# Substitutions in a nanobody designed against YhcF

Target, the GntR-family transcriptional regulator YhcF from Faecalicoccus (possibly a single domain): MNNPFSNERPIYLQIVDRIKVKIITKEYRPGDKLPSVREMASLMQVNPNTMQRAFSILESEELVRSHRTSGRYVDLDEEKIAKLRKDLAREQTTAFLGSMEQMGFTMDEILEELEKLREEK

Starting binder, a nanobody of 121 residues: QVQLVESGGGLVQAGGSLRLSCAASGFIESIFAMAWYRQAPGKEREWVAAILVPTGKTRYADSVKGRFTISRDNAKNTVYLQMNSLKPEDTAVYYCNVLRLSELFFAEIYWGQGTQVTVSA

Predicted complex (target, then binder):
Amino acid sequence: MNNPFSNERPIYLQIVDRIKVKIITKEYRPGDKLPSVREMASLMQVNPNTMQRAFSILESEELVRSHRTSGRYVDLDEEKIAKLRKDLAREQTTAFLGSMEQMGFTMDEILEELEKLREEK
Amino acid sequence: QVQLVESGGGLVQAGGSLRLSCAASGFIESIFAMAWYRQAPGKEREWVAAILVPTGKTRYADSVKGRFTISRDNAKNTVYLQMNSLKPEDTAVYYCNVLRLSELFFAEIYWGQGTQVTVSA
């Protein structure tokens, strides 16, 4: 089940992140054809204009490539996927820590919470 | 899709009490933290209180310590703010804030629409 989109960030940027996650988790593999704009918009329950904007960003970041009559394909090798994974993890960790600090928690407290969550799982 | 709905605001005399509540009107999994923020006219939004879901640990801004209590209903993804000994400087719009943490540590943040609290001298 897809989680709802946050209201803090533009939806098209959240779509970009979700597609990046599918690439790093190998749900979408190098050379795979992606669903069309209309198909993906239906799957993600967004309007096609929002989906098109997300695809345009993925293309500008060279993560997907368009072929005129054939559609869009994942355009990465394993080395670029490893870099994408590292970059995305760093960006998301930084955002998480920033949010926690805005809530008044110190780094030591944040680390304790994460350790507790890990132990209980 | 998901809306956080605050309630319990209103007009109260200094020294009085109010209890705010915030409930999600949709499906949110993996909530990591819930918080209250407030914004007085002409001021920056400021954090008030937070509760961490894994441990139940709470934190408060210095300006409200001893007067406000944050709590959570574990069964309902509902957060409360009990505000006692209210002062005119507590007058603000109070916002509910939810942080969920995905399996890849994406922090997704949700804001409510706010509820007005007015404390008269």

The site comprised the target's N-terminal loop, the nearby helix bearing D17 and V21, and the C-terminal helices and connecting loop from about Q92 onward. In the starting model, CDR1 and CDR2 faced the C-terminal region, while CDR3 reached from there to the N-terminal loop. Residues are numbered sequentially along each chain, not by an antibody scheme.

All structures and binding outcomes described here were predicted computationally, and none was measured. Each trial was made on, and compared with, the best design up to that point, called the reference. Substitutions always refer to the binder.

## Trial 1: I109N

I109N in CDR3 improved predicted binding. The isoleucine had packed against target E8 and made a backbone hydrogen bond to S6. Asparagine kept both interactions and added hydrogen bonds to target E8 and S99, while binder W111 also gained one to E8. An amide probably suited these polar neighbors better than a hydrocarbon side chain. This design became the reference.

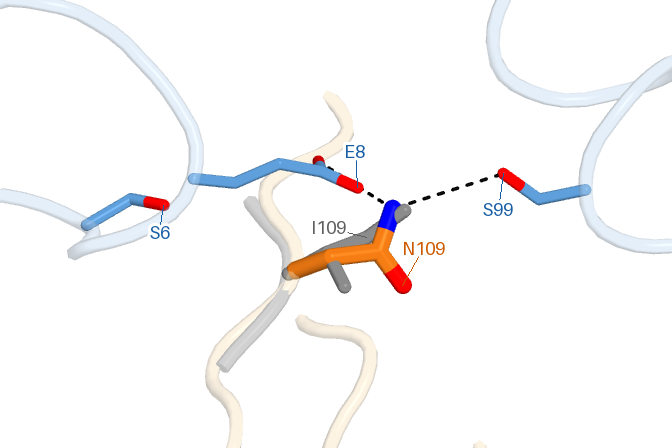
I109N beside target S6, E8 and S99, with the old side chain in gray, the new one in orange and target residues in blue. Only one of the repeated predictions is pictured each time, with dashes for its possible hydrogen bonds; the description keeps to bonds found in a majority of the models.

## Trial 2: F32R

Predicted affinity was lower with F32R in CDR1. The phenylalanine had rested against target F96, M100, E113, L114 and L117, a largely nonpolar surface, whereas arginine touched only L117. Binder T55 also lost its backbone hydrogen bond to target E113. A flexible, charged side chain apparently could not cover this patch as the ring did, and F32 was retained.

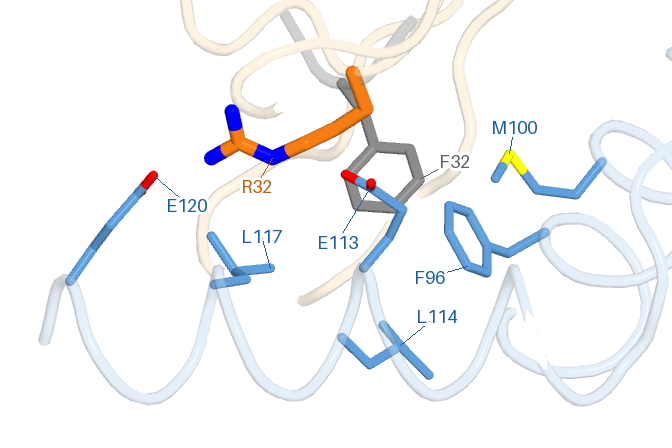
F32R with target F96, M100, E113, L114, L117 and E120.

## Trial 3: P54L/F106G

Together, P54L in CDR2 and F106G in CDR3 produced a predicted gain. The proline had packed only on target K116. Leucine extended along the helix over E113, K116, L117 and E120, and both it and binder V53 formed backbone hydrogen bonds to E113. Unlike proline, leucine has a backbone NH to donate, which may have helped the loop settle.

At binder position 106, phenylalanine had packed on target D17, V21, L88 and Q92, while glycine only grazed Q92. The design improved despite this lost packing, but the contribution of each substitution could not be separated. Both were carried into the new reference.

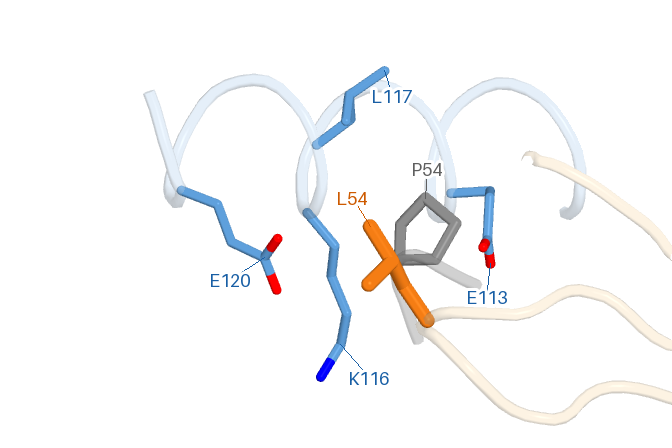
P54L with target E113, K116, L117 and E120.

## Trial 4: A107P

A107P in CDR3 left predicted binding essentially unchanged. Proline preserved the alanine's contact with target F96 and also reached Q92. Elsewhere, binder E108 formed a salt bridge with target R9 and binder Y37 a hydrogen bond with Q102, but binder L99 lost contact with target M103. These changes brought no net benefit, and the alanine stayed.

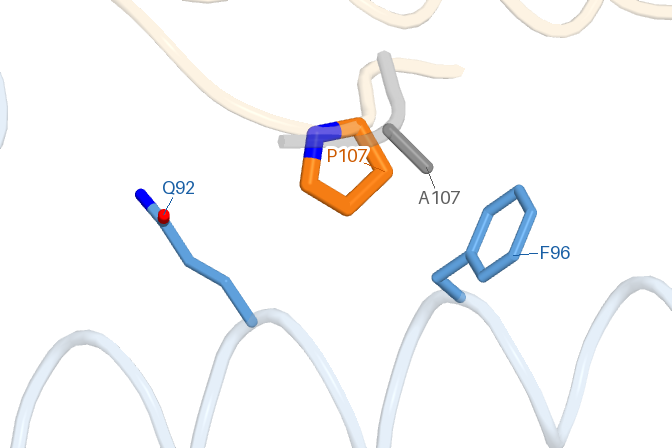
A107P next to target Q92 and F96.

## Trial 5: L99Y

A predicted loss followed L99Y in CDR3. Leucine had packed against target F96 and M103. Tyrosine still met F96, but touched S99 and M100 in place of M103. The compact aliphatic side chain may have fitted between F96 and M103 better than a long, rigid ring could. The substitution was discarded.

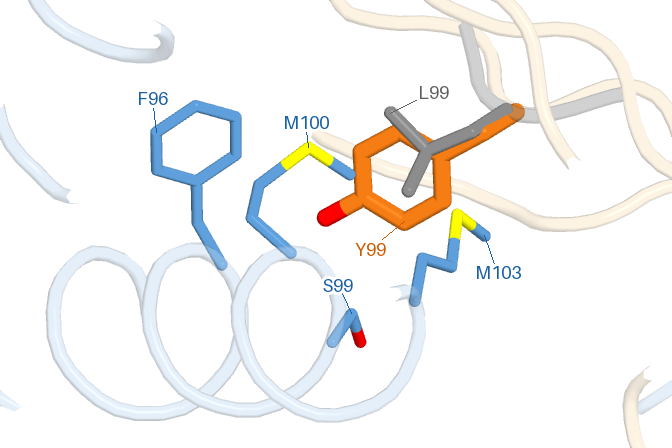
L99Y among target F96, S99, M100 and M103.

## Trial 6: F32L/Y110P

Combining F32L in CDR1 with Y110P in CDR3 sharply reduced predicted binding. Leucine at position 32 touched only target F96, giving up M100, E113, L114 and L117. Binder Y110 had hydrogen-bonded to the backbone of target P4 and packed on F5 and S6, whereas proline merely brushed P4. Aromatic contacts were thus stripped from separate parts of the site at once, and the loss could not be assigned to either substitution alone. Neither was kept.

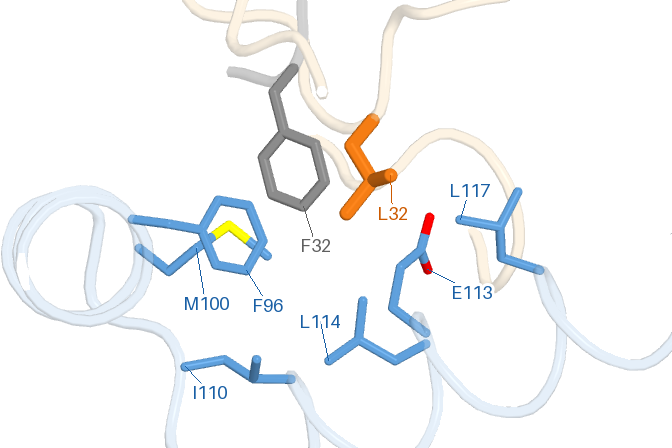
F32L with target F96, M100, I110, E113, L114 and L117.

## Trial 7: F105L/G106K

The CDR3 pair F105L/G106K lowered predicted affinity. Binder F105 had packed on target N3, R18 and V21. Leucine left those partners and made only glancing contact with Q92, T93, F96 and L114, suggesting that the loop had rearranged. Where glycine had hardly touched the target, lysine packed on Q92 and formed a salt bridge with D17, but also came near the like-charged R9. Lost aromatic packing, charge repulsion or both may have been responsible. The reference was left as it stood.

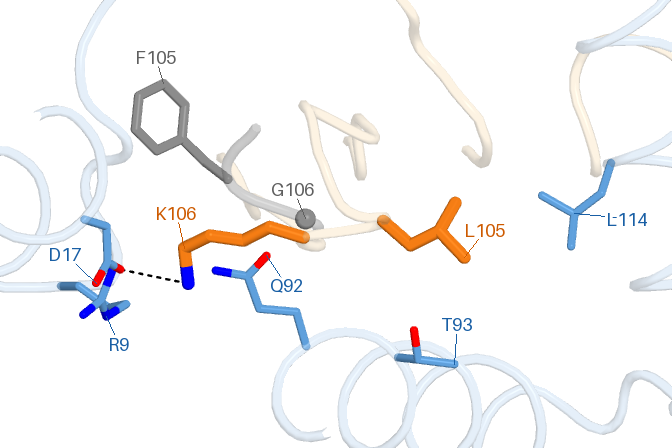
F105L/G106K, with the old binder laid onto the new pose, near target R9, D17, Q92, T93 and L114.

## Trial 8: Y110G

Y110G in CDR3 caused a large predicted loss. Glycine made no stable contact with the target, forfeiting the tyrosine's hydrogen bond to the P4 backbone and its packing on F5 and S6. Binder V2 also lost contact with target P4, and binder W111 lost its backbone hydrogen bond to N7. The tyrosine therefore seemed to hold the target's N-terminal loop in place for other binder residues as well, a reading consistent with the design containing Y110P. Y110 was retained.

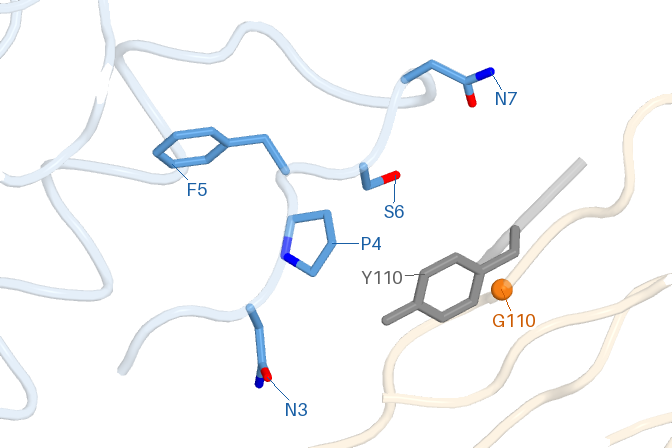
Y110G beside target N3, P4, F5, S6 and N7.

## Trial 9: A50Y

Predicted affinity was much lower after A50Y in CDR2. Alanine and tyrosine both packed on target M103 and F105, so the larger residue found no new partner. Meanwhile, binder A35 lost contact with target M103, and binder F32 with target L117. The ring may have crowded a closely fitting part of the interface and pushed neighboring residues off the target. The substitution was rejected.

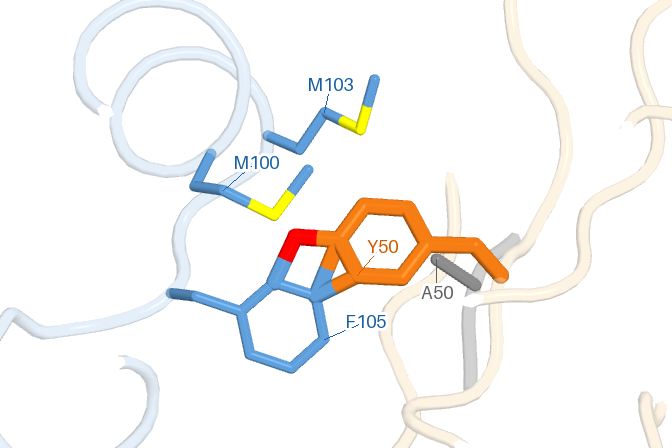
A50Y against target M100, M103 and F105.

## Trial 10: G106H

G106H in CDR3 reduced predicted binding. Compared with glycine's faint contact with target Q92, histidine packed on D17 and Q92 and hydrogen-bonded to Q92. These added contacts did not explain the loss. Glycine may have permitted a loop shape that larger residues disfavor, which would also fit the designs carrying phenylalanine or lysine here. The reference kept G106.

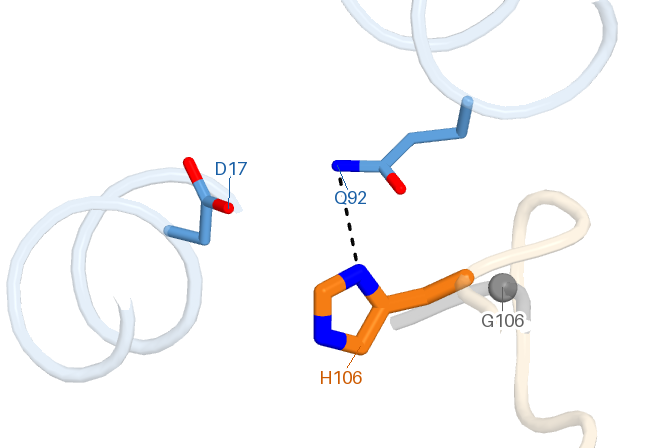
G106H with target D17 and Q92.

## Trial 11: L52I

With L52I in CDR2, predicted affinity stayed about the same. Isoleucine maintained the leucine's packing on target F105 and E113 but no longer touched E109. The backbone hydrogen bonds from binder V53 and L54 to target E113 also disappeared without an evident penalty, suggesting that they were not essential. The substitution was not adopted.

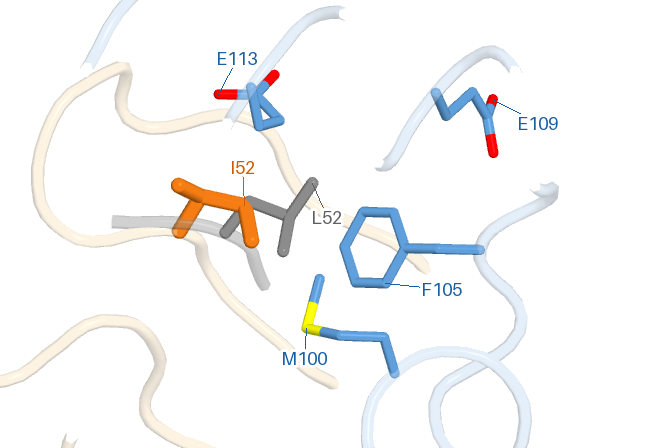
L52I near target M100, F105, E109 and E113.

## Trial 12: L101Y

L101Y in CDR3 made no appreciable difference to predicted binding. Leucine had contacted target F96, and tyrosine reached L114 and L117 as well. There was apparently room for a ring, but the added packing brought no advantage, perhaps because binder F32 already covered those target residues. L101 remained in the reference.

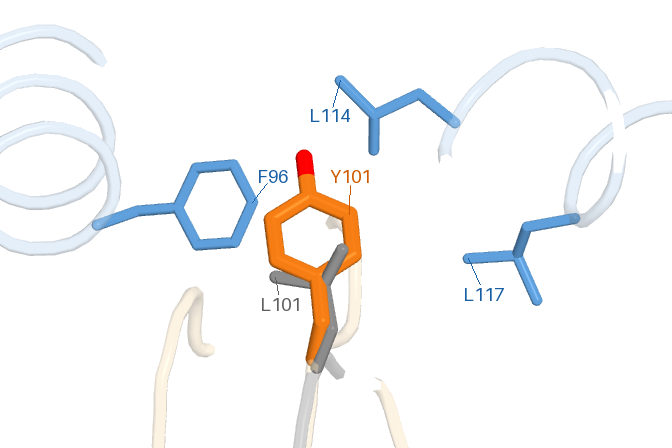
L101Y with target F96, L114 and L117.

## Trial 13: L104I

Predicted binding was largely unaffected by L104I in CDR3. Both isomers packed on target V21, as might be expected from their similar size and hydrophobicity. Binder Y37 and W47 gained contacts with target Q102, while binder F32 lost its contact with L117. The substitution was not carried forward.

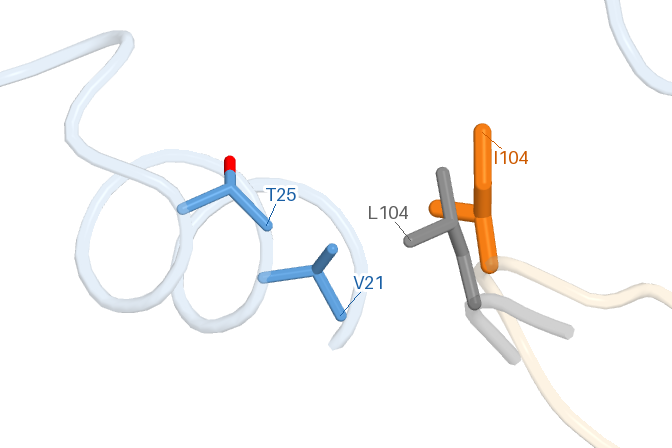
L104I beside target V21 and T25.

## Trial 14: E108Q

E108Q in CDR3 raised predicted affinity. Glutamate had only lightly touched target N3, S6 and Q14, and glutamine did the same while also skimming P4. These contacts offered no clear explanation. One possibility is that a neutral amide was easier to accommodate at the interface than a carboxylate lacking a charged partner. This design became the reference.

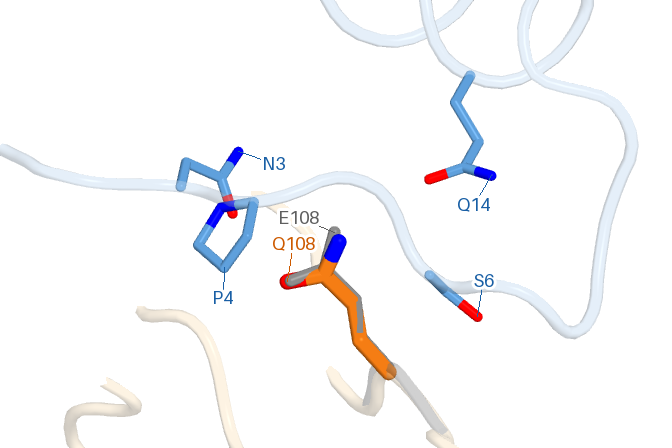
E108Q near target N3, P4, S6 and Q14.

## Trial 15: L99K

L99K in CDR3 resulted in a predicted loss. Lysine gave up the leucine's packing on target F96 and M103 and touched only M100. Binder F32, A35 and W47 also lost contacts with target L117, M103 and G104, respectively. Like tyrosine, lysine failed to span F96 and M103, and its charge was probably ill suited to these nonpolar surroundings. L99 was kept.

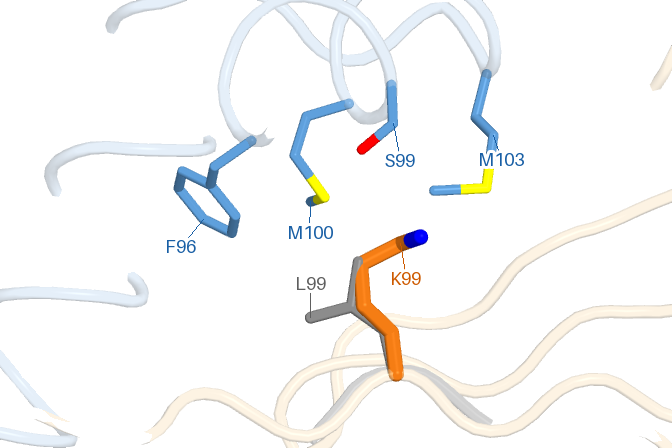
L99K among target F96, S99, M100 and M103.

## Trial 16: L54I

L54I in CDR2 was neutral for predicted binding. Isoleucine reproduced the leucine's backbone hydrogen bond to target E113 and its packing on E113, K116, L117 and E120. This stretch of helix appeared to accept either branching pattern, and the reference was unchanged.

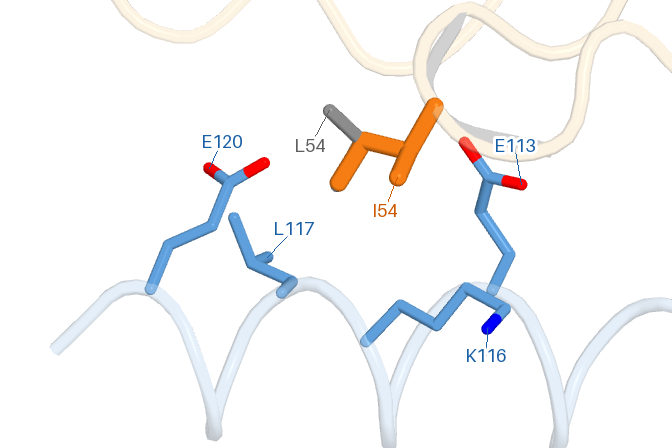
L54I along target E113, K116, L117 and E120.

## The resulting design

The best design was the reference set in trial 14, carrying P54L/F106G/E108Q/I109N. Its predicted binding was greatly improved over the starting nanobody, and its interface was modelled with confidence.

Final sequence: QVQLVESGGGLVQAGGSLRLSCAASGFIESIFAMAWYRQAPGKEREWVAAILVLTGKTRYADSVKGRFTISRDNAKNTVYLQMNSLKPEDTAVYYCNVLRLSELFGAQNYWGQGTQVTVSA

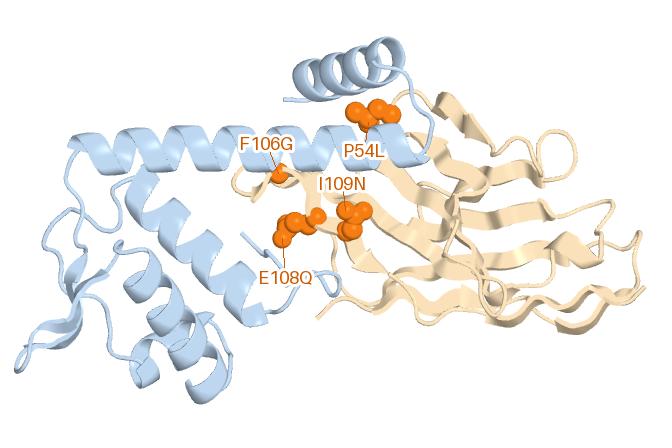
The final complex, with the target in pale blue, the binder in pale orange and side chains that differ from the start as orange spheres.

## What the predictions favor

On the target's nonpolar surface around F96, M100, M103, L114 and L117, the predictions favored an aromatic ring at binder position 32 and leucine at 99, with a small residue at 50 against target M103 and F105. At the target's N-terminal loop, they favored tyrosine at binder position 110 and neutral amides at 108 and 109. Leucine or isoleucine at 54 and glycine at 106 also belonged to the preferred pattern, although the benefit at 54 was not isolated. Binder positions 52, 101, 104 and 107 tolerated the replacements tried without a predicted gain.

The predictions argued against positive charge at binder positions 32 and 99, bulky rings at 50 and 99, larger side chains at 106, and removal of the Y110 ring. Additional contacts alone were not a reliable guide to higher predicted affinity.